# Shaping a Minibinder for a Pyrococcus YkgJ Family Protein

The target was a YkgJ family cysteine cluster protein from Pyrococcus.

Target sequence: MERLLAKINLKTGELDVIDEDFRFKCIDNCGKCCIENDVPLRDEDIERIKELGYDEDYFVDFTKMVYRGSNFLGYTIKKRPFDDACVFLDPETKMCRIYENRPLACRIYPFKLVKHGDELEIYVRDVDCPGINHPEGVPV

Starting binder sequence: RRKRKVLIVTEDEEELPGIRFRVLSSDSSSSYFYGATRVEDDDGNEYYAAPFFEDGEIRILLLKP

Predicted complex (target, then binder):
């Protein structure tokens, strides 16, 4: 079950912490999300990665589209056939080769915002991410 | 300490400390990969707002539609 972490009032910029025990630390040599997720790429993500020197044919899977309902969200990042992992995941170190320039979806993961009246709520998704409640993590 | 100020930034990492937003009526039944919702500033400009963790804190990222 996804967990409520905090509430935000964007008119005041105030964040009200709900789950005071929550801790998070991204484990950048984990690689689980790079294998398990179908990462949609925005045009801006594609352009940013191309500026690093990569060709679109290397990292964009033009055969796999992601939708939310009827809304097209983008093509997905390519995965390697031999390990089914994102092309940017180093298979030995399990580090993302473009970590500082990750697609938006990777930067947001594993969190989400949900509308609740005039406030926004931050949830952590119910996913297998070792950064969730990591003992060395930081609180909300 | 149950409350703090949340940092709101654009994709260009420009901080927007004085801008106010209201939540639009269409909920983000956003895909799990974005986890974003729609907001509107005082000038009527619309954005998607998404949470992300950086520099030891959760921040709000504003994206143009």

All structures and effects were computed rather than measured, with each outcome drawn from a comparison of predicted interfaces.

## Round 1: Y34W and I58E

Computed against the starting design, Y34W with I58E was strongly negative for binding. The binder's loop residue Y34 had rested against target R42 and L104, and its strand residue I58 against target F111 and I122. The variant could not be placed reliably. Burying a carboxylate among nonpolar groups was a plausible cause, although the larger tryptophan may have contributed.

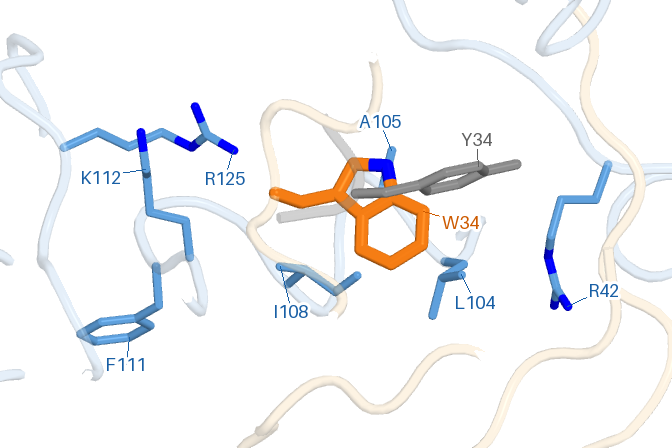
Y34W laid onto the earlier pose near target R42 and L104, with the old side chain gray, the new one orange and target residues blue. Dashes in these pictures mark polar contacts in a single prediction; the text goes by what most predictions agree on, which may be fewer bonds.

## Round 2: K5P

In the modelled complex, K5P was an affinity-neutral substitution. Lysine and proline alike only grazed target G13 from the binder's first strand, so there was apparently little to lose. Binder T37 gained a contact with target L113, but the starting design remained the current lead.

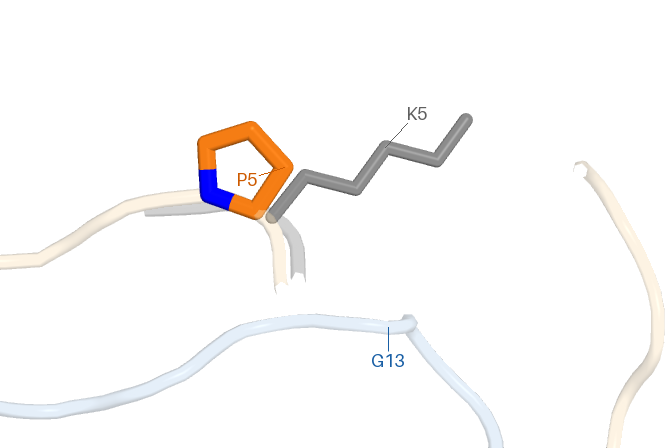
K5P beside target G13.

## Round 3: S30N

The predicted effect of S30N on binding was neutral. This serine in the binder's helix had brushed target R68, and asparagine found no lasting partner. Neither small polar group seemed to contribute much, and the substitution was set aside.

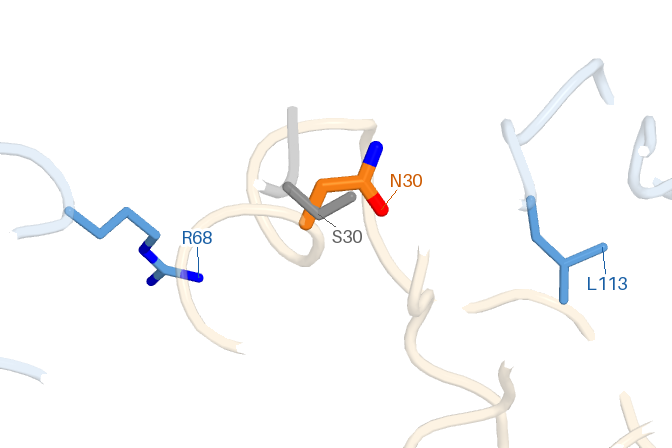
S30N with target R68 and L113.

## Round 4: R4Y and K5S

With R4Y and K5S, the binder was predicted to bind less readily. Its R4 had lain against target L15, sharing a backbone hydrogen bond with it, and had also bonded to the backbone of target V140. No dependable pose emerged, and the pair was dropped. Since position 5 had tolerated proline, losing arginine's hydrogen-bond donors was the likelier cause, though unproven.

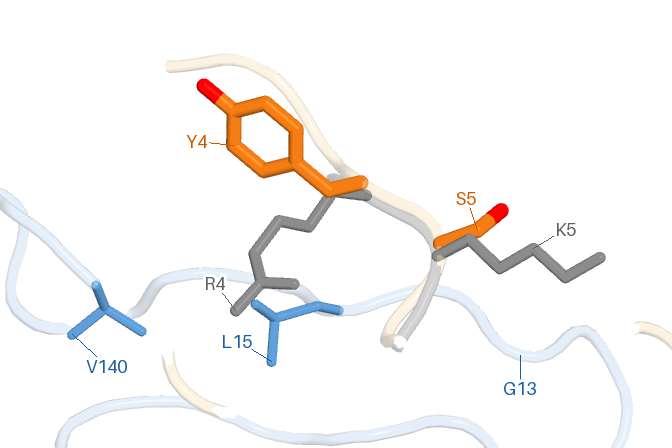
R4Y and K5S with target G13, L15 and V140.

## Round 5: T37V and P51L

When T37V and P51L were tried, modelled binding dropped. Binder V37 kept threonine's contact with target L120 and added L113. In the binder's fourth strand, P51 had nestled against target I108, F111, K112 and L113; leucine kept F111 and L113 and reached I122, but lost the others. Binder I58 also lost target F111, so leucine may have crowded this patch. Neither substitution was kept.

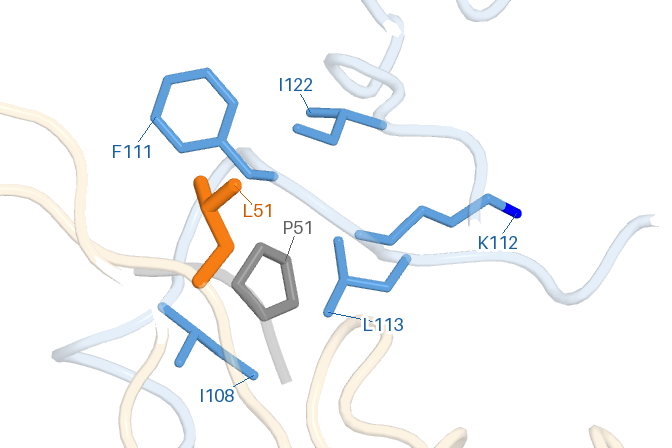
P51L among target I108, F111, K112, L113 and I122.

## Round 6: A49S

Compared with the current lead, A49S was computed to be strongly negative for binding. Alanine, in the binder's fourth strand, had only skimmed target L113, yet the serine variant had no trustworthy pose and was discarded. That faint contact did not explain the loss; perhaps a hydroxyl was poorly accommodated in nonpolar surroundings.

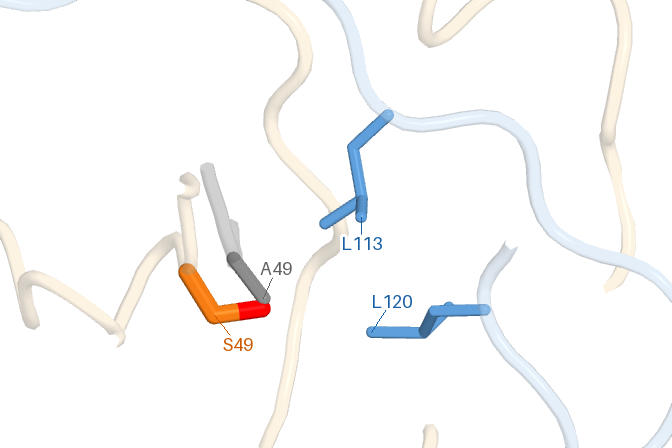
A49S near target L113 and L120.

## Round 7: F52K and I58E

Together, F52K and I58E sharply reduced predicted affinity. Binder F52 had scarcely met target R107, whereas binder I58 had sat against target F111 and I122. As in round 1, a variant carrying E58 could not be positioned with confidence and was rejected. The repetition suggested that this hydrophobic patch disfavored charge, although I58E was not tested alone.

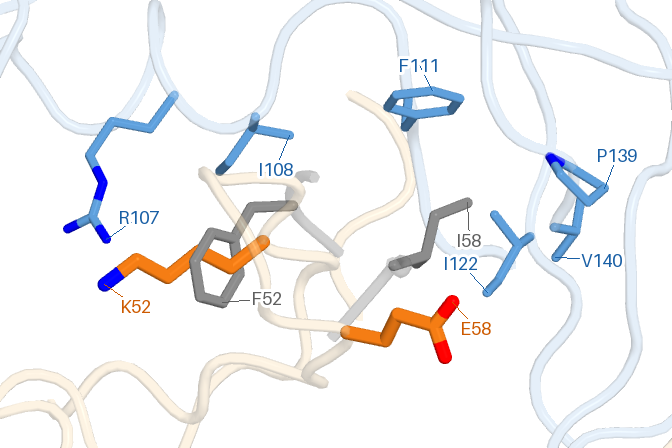
I58E and F52K laid onto the earlier pose, with target R107, F111 and I122.

## Round 8: Y32L and Y34K

The computed effect of Y32L with Y34K on binding was neutral. Binder position 32 exchanged a backbone hydrogen bond to target R125 for nonpolar contacts with target P40, V66 and L73. Binder position 34 gave up target R42 and L104, its lysine only grazing I108 and R125. Gain and loss may have cancelled, and the current lead stood.

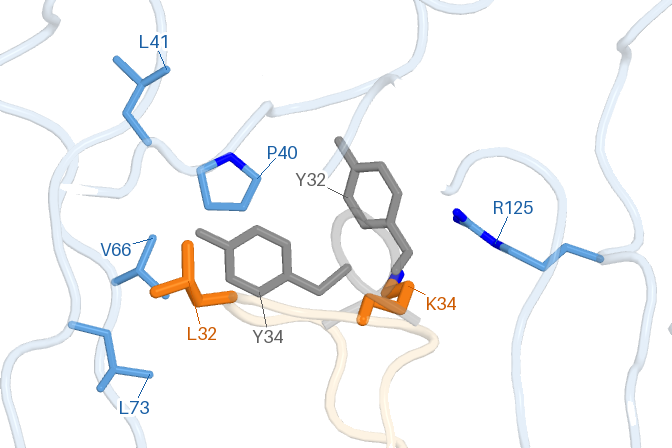
Y32L and Y34K near target P40, V66, L73 and R125, with the old binder laid onto the new pose.

## Round 9: P51E

Carrying P51E, the binder was expected to bind far less readily. Proline had fitted against target I108, F111, K112 and L113, while glutamate left no credible pose and was rejected. This largely hydrophobic surface probably could not repay the cost of stripping water from a carboxylate.

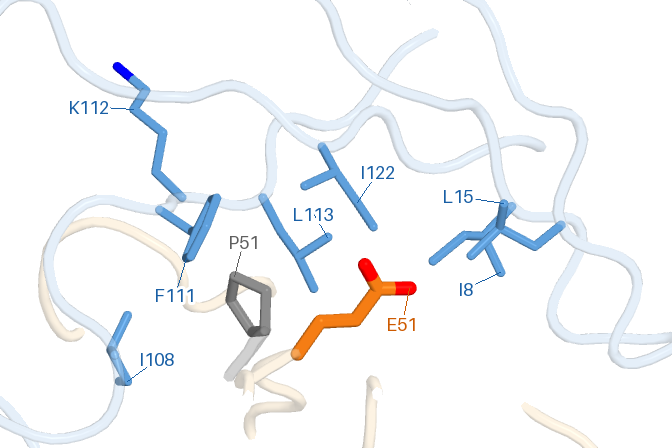
P51E laid onto the earlier pose, among target I108, F111, K112 and L113.

## Round 10: R1G

When R1G was tried, predicted binding rose. The binder's terminal arginine had held no steady contact, whereas glycine made a backbone hydrogen bond to target D16. Salt bridges also appeared from binder K3 to target D16 and from binder E11 to target R48. Shedding an idle side chain may have let the strand end settle. This variant became the current lead.

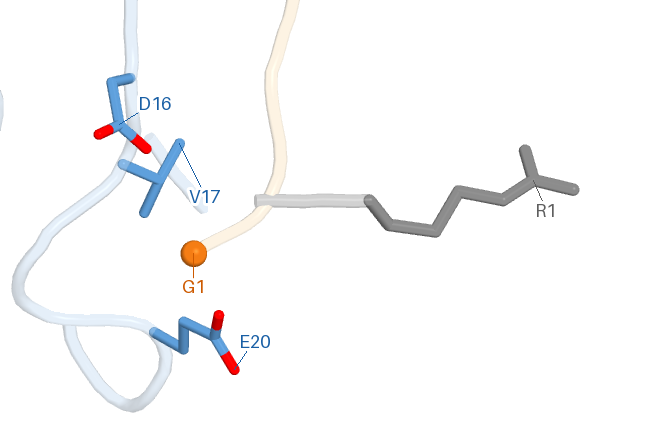
R1G near target D16, V17 and E20, with the old binder laid onto the new pose.

## Round 11: Y32L

Computed against the new lead, Y32L was flat for binding. Both residues merely brushed target L73 from the binder's helix, and binder V6 lost contact with target I8. The leucine packing seen in round 8 did not recur, so it apparently depended on context. Tyrosine stayed.

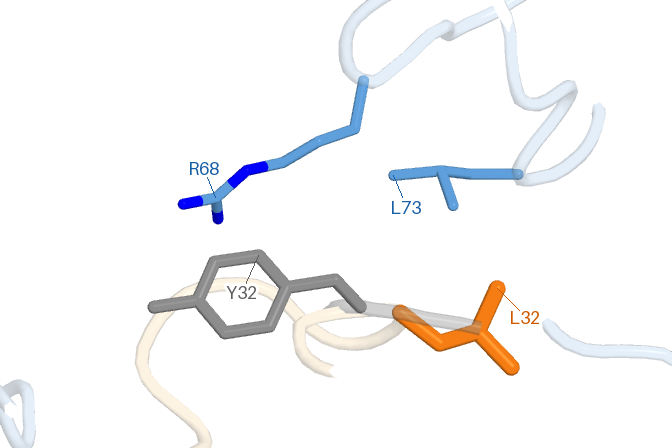
Y32L beside target R68 and L73.

## Round 12: R2A and I60R

R2A with I60R was a strongly affinity-reducing change in the predictions. Binder R2 had packed and paired backbones with target V17, and hydrogen-bonded to target E20 and V140. Binder I60, in the fifth strand, had lain against target I8 and L113. The variant lacked a reliable pose and was discarded. Either trimming R2 or forcing charge between aliphatic side chains could have been responsible.

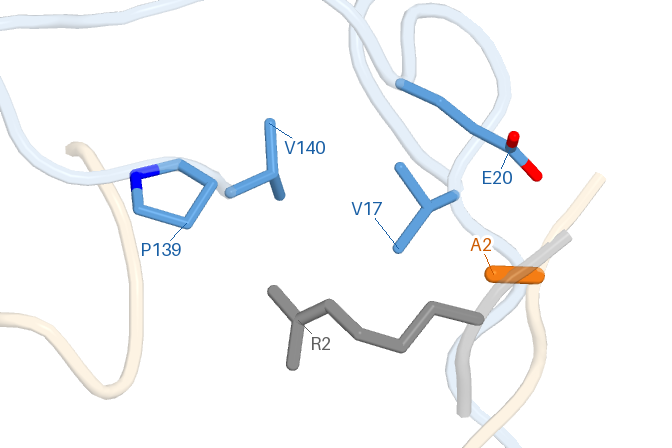
R2A with target V17, E20 and V140.

## Round 13: R20W and L63Y

The modelled effect of R20W with L63Y on binding was neutral. The binder's loop position 20 still leaned on target K11, and its strand position 63 on target L104, suggesting room for rings at both. New contacts from binder S26 to target V114 and K115, and binder P51 to target I122, brought no net benefit. The current lead was unchanged.

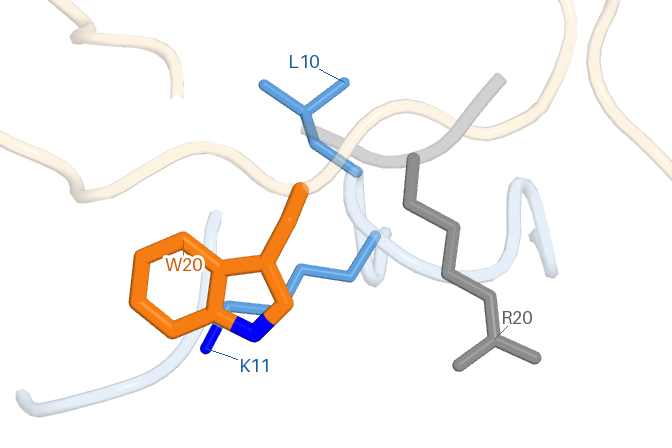
R20W beside target L10 and K11.

## Round 14: R2K and P51E

Given R2K and P51E, the binder was predicted to engage the target far less readily. No convincing pose remained to show whether lysine preserved arginine's bonds to target V17, E20 and V140. Glutamate alone had been very damaging at the patch around target F111, so it could account for the result. The pair was dropped.

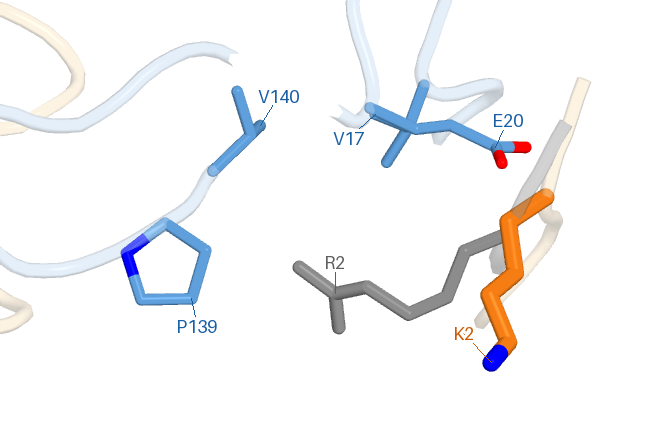
R2K with target V17, E20 and V140.

## Round 15: P51A and L63F

With P51A and L63F in place, computed binding rose. Alanine traded proline's broad contacts for target I122, while phenylalanine, like leucine before it, lay against target L104. Binder F33, I58 and L61 gained contacts with target L73, V140 and L104, respectively. A smaller residue 51 may have let the surfaces seat better, but neither substitution was isolated. Both joined R1G in the current lead.

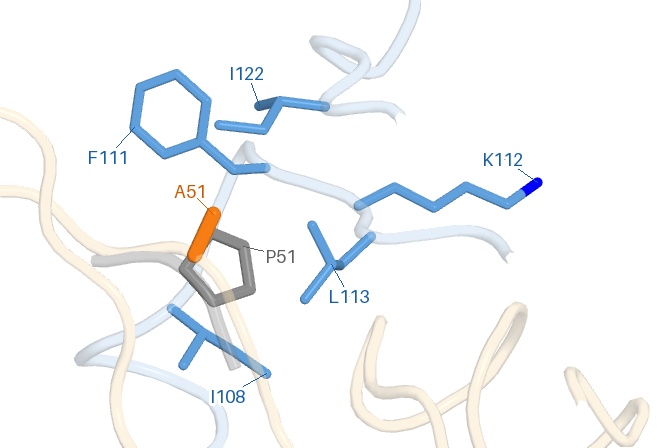
P51A among target I108, F111, K112, L113 and I122.

## Round 16: S29Y and A50L

Against the current lead, S29Y with A50L was computed as negative for binding. In the binder's helix, serine's hydrogen bond to target R68 gave way to glancing contacts with R68 and L73. Binder L50 kept alanine's contact with target I108 and added L104, and binder R2, V6 and F21 also gained contacts. The lost bond or strain from added bulk may have outweighed these gains, and neither substitution was kept.

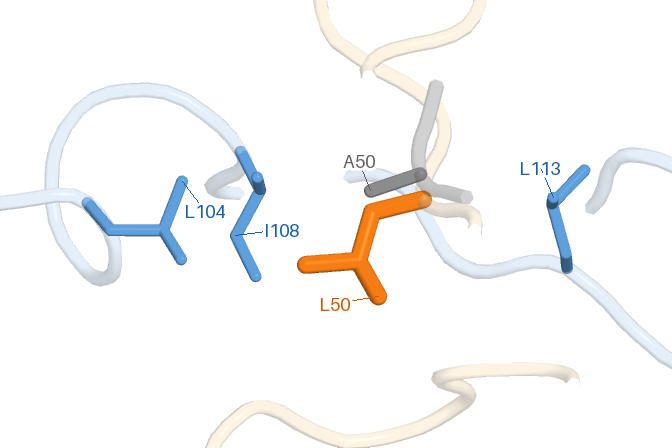
A50L near target L104, I108 and L113.

## Round 17: S29I and F53Y

In the modelled complex, S29I with F53Y was an affinity-enhancing change. Binder position 29 again lost its bond to target R68, but isoleucine settled against target L73, suggesting that the bond was replaceable. Binder Y53 kept phenylalanine's contacts with target F24 and V138 and added C26, while binder V6 regained target I8. Better packing at either site could explain the gain, and both substitutions were retained.

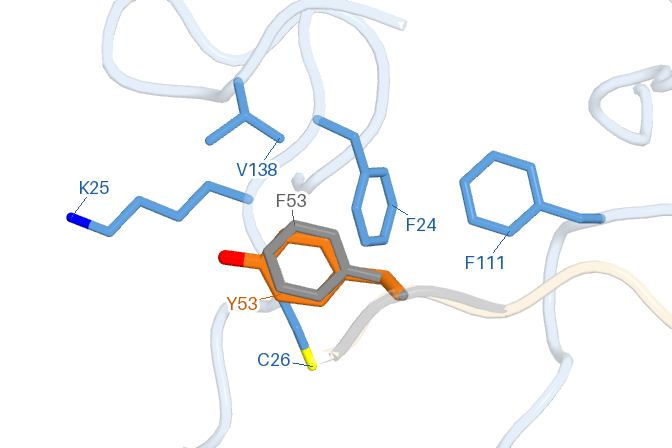
F53Y among target F24, C26 and V138.

## What the target favors

The best design combined R1G, S29I, P51A, F53Y and L63F, and its predicted binding was far better than that of the start.

Final binder sequence: GRKRKVLIVTEDEEELPGIRFRVLSSDSISSYFYGATRVEDDDGNEYYAAAFYEDGEIRILLFKP

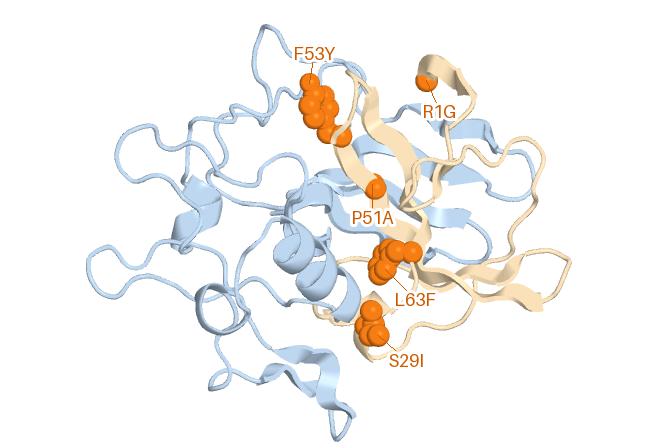
The final complex, with the target pale blue, the binder pale orange and side chains that differ from the start as orange spheres.

The predictions favor a binder whose opening residues pair backbones with target G13, L15 and V17, with glycine at position 1 and arginine probably best retained at 2 and 4. They also favor nonpolar cover for target I8, I108, F111, L113 and I122, supplied by alanines at binder positions 49 to 51 and isoleucines at 58 and 60.

Around this core, the preferred design sets aromatic residues 53 and 63 against target F24 and L104, and aliphatic residue 29 against target L73, though each arrived in a paired substitution. Its E11 and E54 form salt bridges with target R42 and R107. Binder positions 5, 20, 30 and 32 tolerated change.

The clearest things to avoid in the binder are glutamate at 51 and serine at 49. Paired substitutions also argue against charge at 58 or 60 and leucine at 50 or 51: at this surface, the predictions appear to favor close nonpolar fit over added bulk.